Scientist: The target is a DUF3168 domain-containing protein from Sphingomonadales, possibly just one domain of it. Its site spans several strands and the helices and loops around them, and the binder is a 72-residue minibinder.

Target sequence: MIERFLQGLRGKMEDPDDYACVLVVLPEDLDPSERHYRFSIHIDAELRLAGAGYSVGGGTLYRNVDFESDGEGEDEIVSTILDLGATDIDAARAVLRLHLPELGAPVGTLVQYDDHEDRFDGEQWHLGEPRSIEEI

Starting binder: MSKLLKELIDMFRLAKTDKRREILGKEIEKVGKEDGFDVEVKRDKEKDEWVIIISRDGITLLFIVISGRRIR

The predicted pose of the binder on its target:
């Protein structure tokens, strides 16, 4: 049912390219220029060089902390998002694991794909965990 | 949040044009309301941004800002 609905909707908009959505979640507040020059242009270049994908954009995620969930409810949580289109998810993940730390991605950076994520703890990556942020 | 709503937001992020994002935004608002949320999808042309606001019972749960695309 859902797939038929999405197929019909894609037809109305012209079929999109066959790319998977991969998100980089940086636990820091970067404006669009900082995001672009510190991360997006470099990640885009490395993904294209590897034939794994490219950057499609980015943004900011604000989670309102006025509701009490998971013990982090006192302040607004801000994350910077890199939006990526992956032609090969495993290859894209490998590129990201190699380059995000080199570019200064902080502890807690997430790479989200499908229903899973890879998480950087400052020293190594923890692969294939369930998504910790379902809303994105 | 339903799987359909999540899929629509993913499609919104991958969308290549404002026309596609406008269509997806209306579906996101409709499906979000059916899921029991208040959803607004706005275009801010001055900042070249799209904003998705998801709330319930007057409490904002999620506020997503999506900036313009930079593609070589």
């Amino acid at each position: 049912m859902i797939e038929r609905f999405l197929q019909g909707l894609r037809g109305k908009m012209e079929d999109p390219d066959d790319y998977a959505c991969v998100l980089v979640v940086l636990p820091e507040d970067l404006d669009p220029s900082e995001r672009h020059y510190r991360f997006s242009i470099h990640i885009d270049a490395e993904l294209r060089l590897a034939g794994a994908g490219y950057s499609v954009g980015g943004g900011t995620l604000y989670r309102n902390v006025d509701f009490e969930s998971d013990g982090e409810g006192e302040d607004e949580i801000v994350s910077t998002i890199l939006d990526l289109g992956a032609t090969d998810i495993d290859a894209a993940r490998a590129v990201l694991r190699l380059h995000l730390p080199e570019l200064g991605a902080p502890v807690g950076t997430l790479v989200q794909y499908d229903d899973h994520e890879d998480r950087f703890d400052g020293e190594q990556w923890h692969l294939g965990e369930p998504r910790s942020i379902e809303e994105i | 949040m339903s799987k359909l709503l999540k899929e629509l937001i993913d499609m919104f992020r991958l969308a290549k044009t404002d026309k596609r994002r406008e269509i997806l935004g209306k579906e996101i608002e409709k499906v979000g309301k059916e899921d029991g949320f208040d959803v607004e999808v706005k275009r801010d042309k001055e900042k070249d941004e799209w904003v998705i606001i998801i709330s319930r019972d007057g409490i904002t749960l999620l506020f997503i800002v999506i900036s313009g695309r930079r593609i070589r």

Colleague: Every structure and binding outcome we discuss comes from a computer prediction, not a measurement. Each mutant is compared with the parent sequence, meaning the best binder up to that point.

Scientist: What does R70N do, in the binder's C-terminal loop?

Colleague: It is predicted to be harmless, but no better, so the parent sequence stays. The arginine has no steady partner, while asparagine rests against target V56 and hydrogen-bonds to its backbone. Binder R20 loses a hydrogen bond to the backbone of target M13, which may offset that gain.

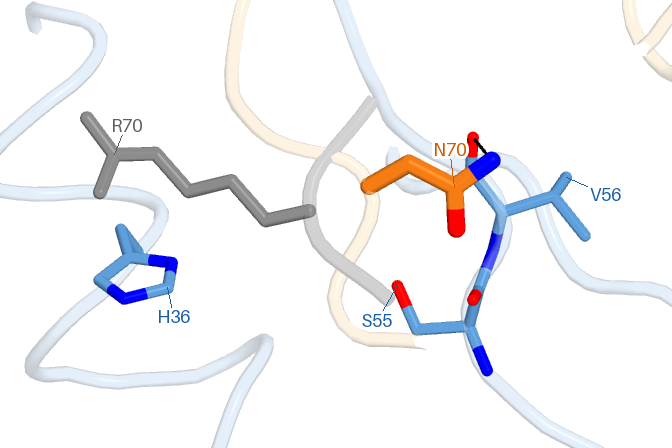
R70N, with the old side chain in gray, the new one in orange and target H36, S55 and V56 in blue. Dashes in these pictures mark polar contacts in a single prediction; the text goes by what most predictions agree on, which may be fewer bonds.

Scientist: How about I66R+R72Y?

Colleague: The predicted effect is neutral, and neither is kept. In the binder's third strand, position 66 trades glancing contacts with target G58, G59 and D83 for contact with target P32. At the binder's tip, arginine only grazes target R48, and tyrosine finds no lasting partner.

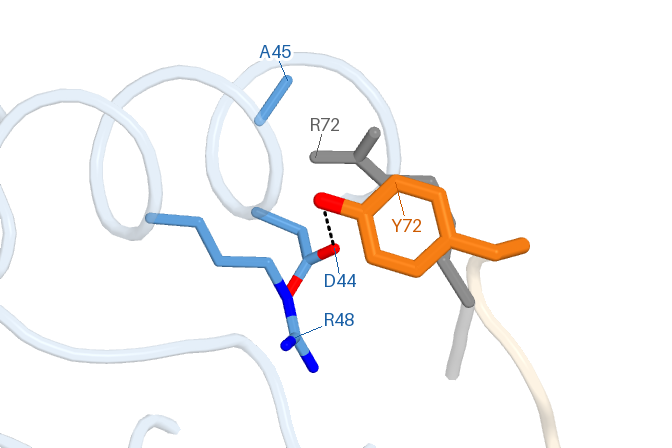
R72Y beside target D44, A45 and R48.

Scientist: And I59K+R69F?

Colleague: That pair is predicted to improve binding greatly, and it becomes the parent sequence. Binder R69 hardly reaches target G57, whereas phenylalanine in this loop lies against P32, S33 and H36 on a target helix. Binder position 59, in the third strand, stays peripheral. An aromatic ring suits proline and histidine surfaces, so it is the likelier cause, though the changes aren't separated.

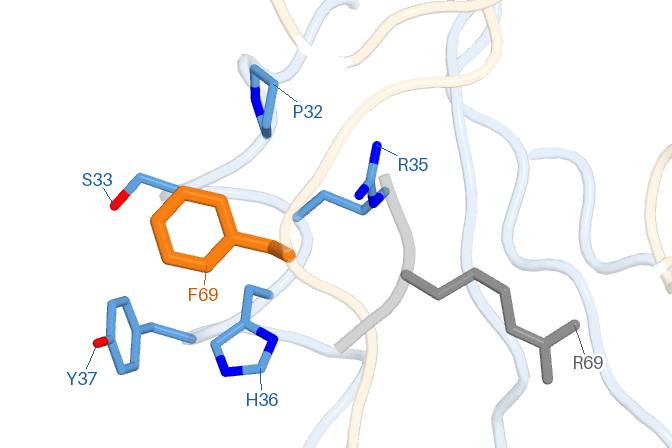
R69F, with the old binder laid onto the new pose, near target P32, S33 and H36.

Scientist: What happens with D10T, in the first helix?

Colleague: It is predicted to be very harmful. Both side chains touch target C21, but only aspartate forms a salt bridge with target R131. The binder's N-terminus also loses contacts with target I136 and D115. Removing a negative charge near target E134 apparently doesn't compensate.

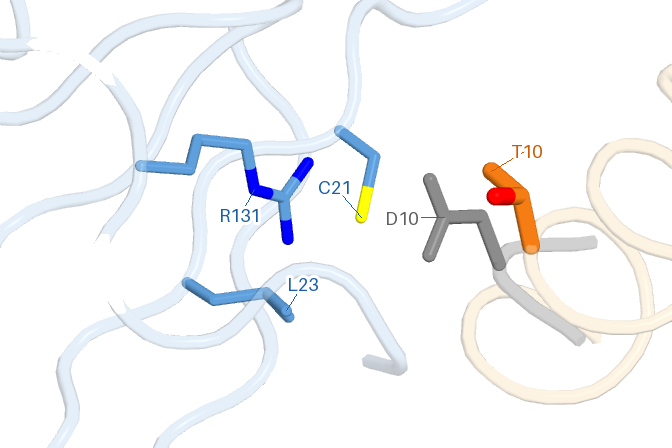
D10T among target C21, L23 and R131.

Scientist: What about reversing a charge in that helix with E7K?

Colleague: Predicted binding is essentially unchanged, so glutamate stays. Lysine keeps the contact with target L6 and turns a like-charge pairing with target D114 into a salt bridge. That looks favorable, and the contacts don't explain the lack of benefit.

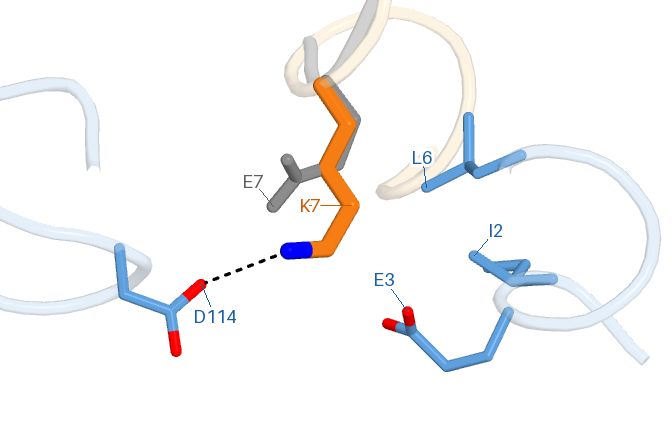
E7K near target L6 and D114.

Scientist: How does I64R fare, in the third strand?

Colleague: It is inferior by the score. Arginine keeps isoleucine's contact with target L61, reaches target I81 and pairs with target D83. However, salt bridges from binder D10 to target R131 and from binder K3 to target D115 disappear. The new pairing may cost more than it supplies.

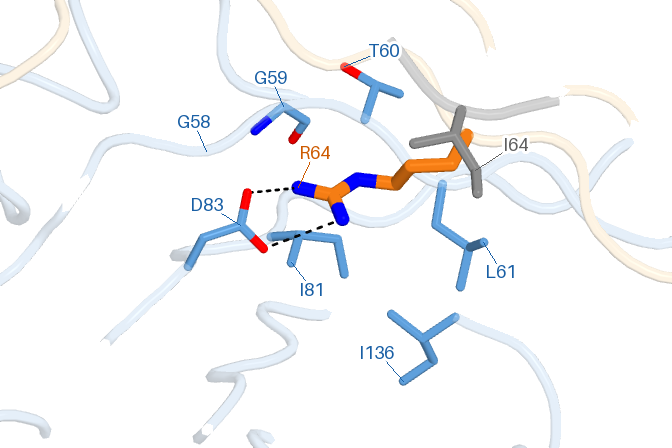
I64R with target L61, I81 and D83.

Scientist: And D10Q?

Colleague: The predicted effect is strongly negative. Like threonine, glutamine still meets target C21 but gives up the bridge to target R131, and the same N-terminal contacts go. Two differently shaped neutral residues behaving alike suggests that the charge matters.

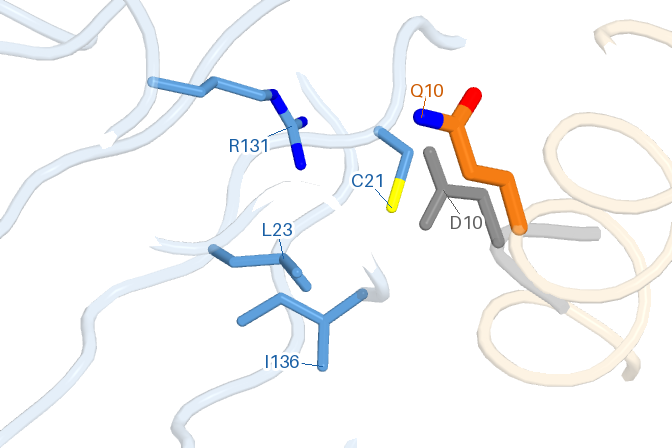
D10Q beside target C21, L23 and R131.

Scientist: What does I54H do in the second strand?

Colleague: It is predicted to impair binding. Isoleucine only brushes target I136, and histidine only brushes target E135, so direct contacts explain little. A more polar side chain might disturb the binder's own packing, and its N-terminus again loses hold of target I136 and D115.

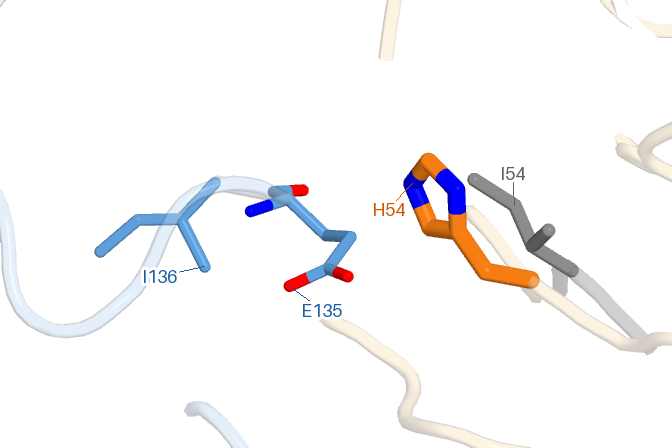
I54H near target E135 and I136.

Scientist: What about F63R, in the third strand?

Colleague: This change is predicted to be helpful and is carried forward. Arginine preserves both the backbone pairing and the packing that phenylalanine has with target Y62, and adds a salt bridge to target E76. Its long stem seems to replace the ring while its tip reaches the acid. Binder T60 and L61 also gain backbone hydrogen bonds with target N64.

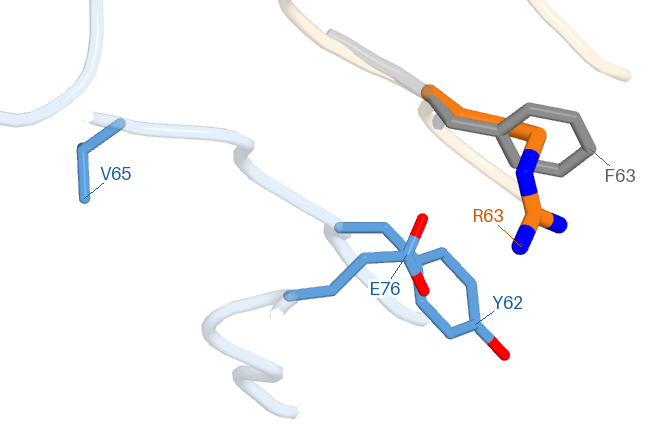
F63R alongside target Y62, V65 and E76.

Scientist: And K3D+L61K?

Colleague: Together they are predicted to make little difference, and the parent sequence stands. In the first helix, binder position 3 gives up salt bridges to target D114 and D115. In the third strand, position 61 keeps its backbone pairing but shifts from target I136 to F67 and E135, forming a salt bridge with the latter. Loss and gain may cancel.

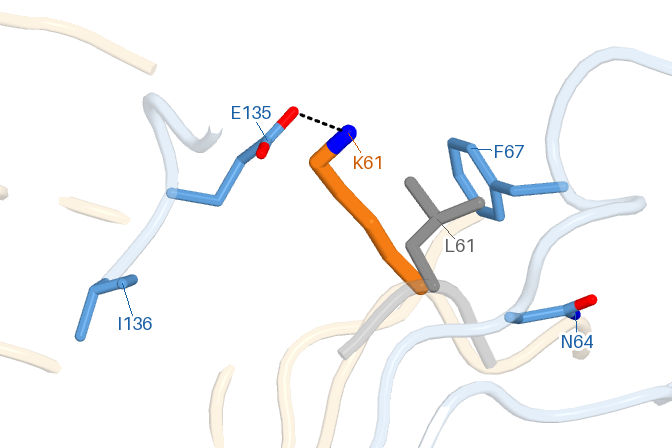
L61K among target N64, F67, E135 and I136.

Scientist: What comes of R13L, in the first helix?

Colleague: It is predicted to impair binding severely. Leucine still lies against target L23 and D83, but cannot form arginine's salt bridge with that aspartate. Binder L14 also loses contact with target V56. Covering an acid without offering it a polar partner is probably costly.

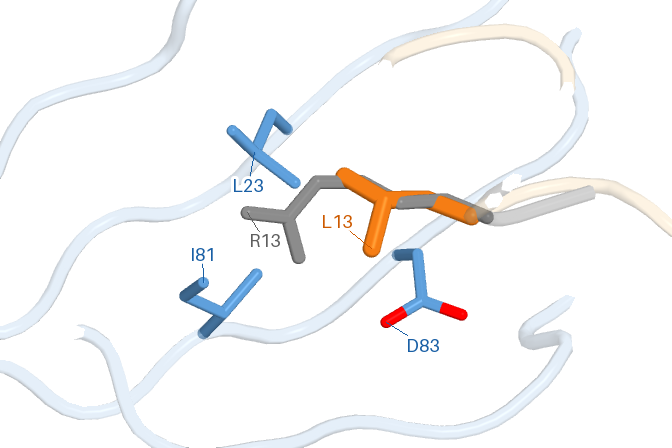
R13L facing target L23, I81 and D83.

Scientist: How about D10K+F69R?

Colleague: The predicted effect is negative. Lysine touches target C21 but loses the bridge to target R131. Arginine abandons the ring's contacts with target P32, S33, H36 and Y37, and just skims target V56. Either could hurt, though the contacts don't explain why the drop is smaller than for the neutral replacements of binder D10.

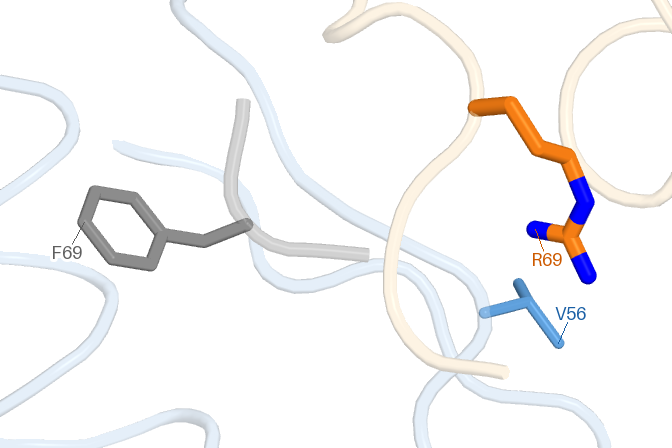
F69R, with the old binder laid onto the new pose, near target V56.

Scientist: And R20L, in the second helix?

Colleague: It is predicted to be harmless, though it isn't adopted. Leucine keeps contact with target M13 but loses the salt bridge to target D15 and hydrogen bonds to the backbone of target M13 and E14. Those polar links appear dispensable, perhaps because water can readily replace them.

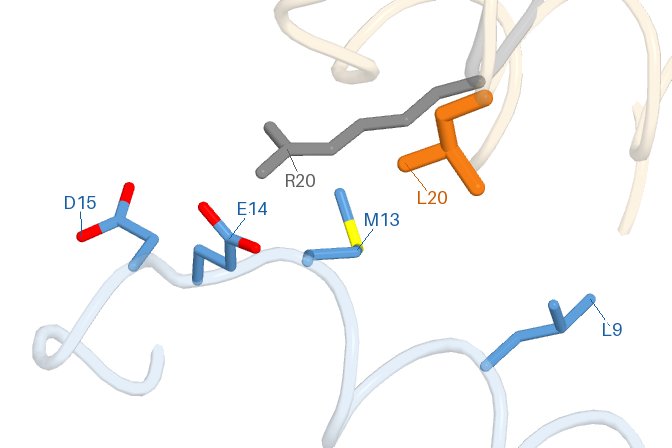
R20L near target M13, E14 and D15.

Scientist: What does E7Q do?

Colleague: It is about level by the score, so glutamate remains. Glutamine still touches target L6 and removes the negative charge near target D114. Taken with E7K, this suggests that charge matters little here.

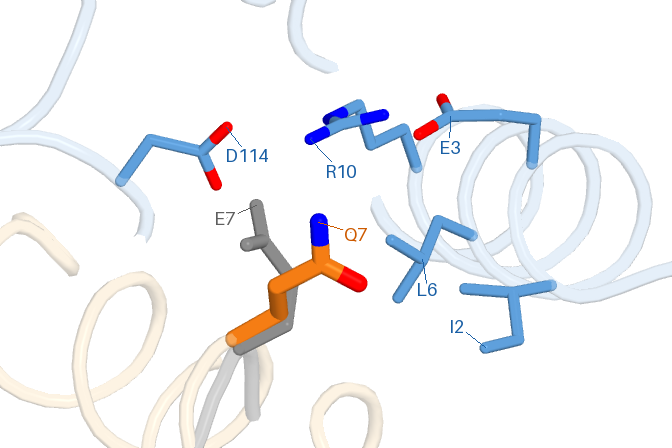
E7Q beside target L6, R10 and D114.

Scientist: What about L61F+F69Y?

Colleague: This mutant is predicted to be harmful. Binder F61 keeps the backbone pairing with target N64 but loses leucine's contact with target I136, which binder M1 also leaves. Tyrosine keeps the old ring's contacts and adds a backbone hydrogen bond with target H36. That points toward position 61, but neither change is isolated.

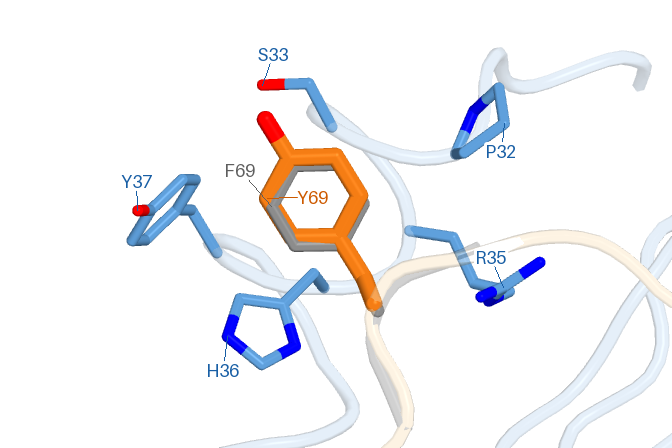
F69Y against target P32, S33, H36 and Y37.

Scientist: And D10S+R13T?

Colleague: It is far inferior by the score. Serine offers target R131 a hydrogen bond in place of a salt bridge, and the short threonine scarcely reaches target L23 and D83. Binder S67 also loses its backbone pairing with target G58. Losing both bridges is a plausible cause, consistent with the single changes.

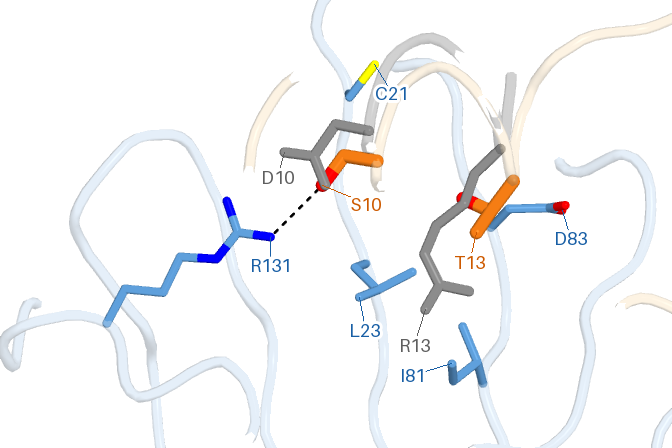
D10S+R13T with target C21, L23, D83 and R131.

Scientist: How does L62D+R72E come out?

Colleague: The pair is predicted to impair binding. In the third strand, leucine lies against target R63 and I136; aspartate bridges to that arginine and touches target L61, but leaves the isoleucine. At the binder's tip, glutamate loses arginine's contact with target V56 and only grazes target R48. Lost packing may outweigh the new bridge, though either change could be responsible.

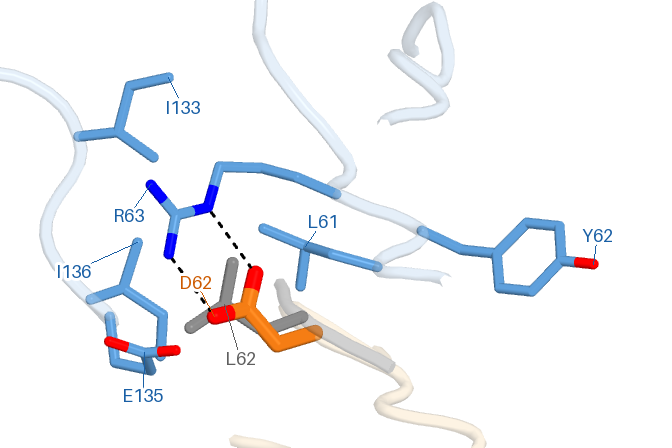
L62D among target L61, R63 and I136.

Scientist: What about S67D, in the same strand?

Colleague: The predicted effect is positive, and this becomes the parent sequence. Serine has a backbone hydrogen bond with target R35. Aspartate forms a salt bridge with that arginine, touches target P32 and preserves the backbone pairing with target G58. It probably helps by matching a nearby charge without disturbing the strand.

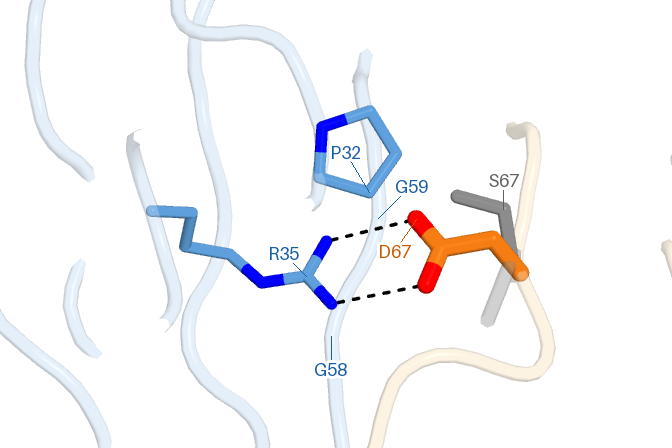
S67D beside target P32, R35 and G58.

Scientist: And L4M, in the first helix?

Colleague: It is predicted to leave binding about the same, so leucine stays. Methionine touches target I2 and F5 but loses target L6, which binder L8 picks up. This hydrophobic patch seems to accept either arrangement.

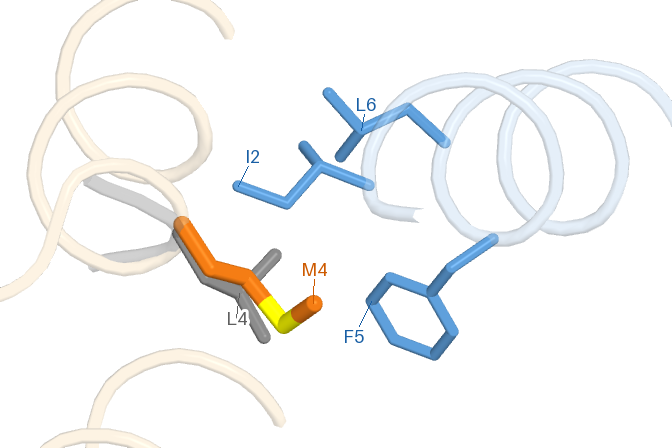
L4M near target I2, F5 and L6.

Scientist: Which sequence is best overall?

Colleague: The one carrying I59K+F63R+S67D+R69F. It is predicted to bind far better than the starting binder, with a confidently modelled interface.

Final binder: MSKLLKELIDMFRLAKTDKRREILGKEIEKVGKEDGFDVEVKRDKEKDEWVIIISRDGKTLLRIVIDGFRIR

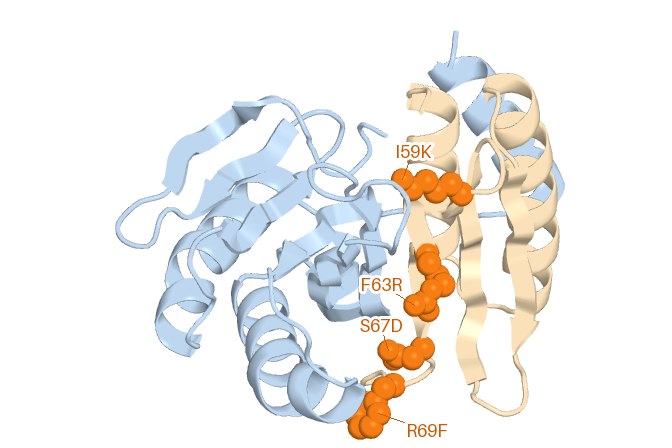
The final complex, with the target in pale blue, the binder in pale orange and side chains that differ from the start as orange spheres.

Scientist: So what does this target want from a binder?

Colleague: The predictions favor a first helix with an acid at position 10 for target R131 and an arginine at 13 for target D83, flanked by hydrophobic contacts from positions 4 and 14. They favor a third strand that pairs its backbone with target G58, T60, Y62 and N64, presenting arginine at 63 to target E76 and aspartate at 67 to target R35. An aromatic ring at binder position 69 appears to suit the helix around target P32 and H36.

Binder positions 7 and 20 look tolerant. The predictions argue against removing the charges at 10 and 13, or replacing the binder's hydrophobic residues at 54, 64 and possibly 62 with polar ones. New salt bridges look most useful where existing packing and backbone pairing survive.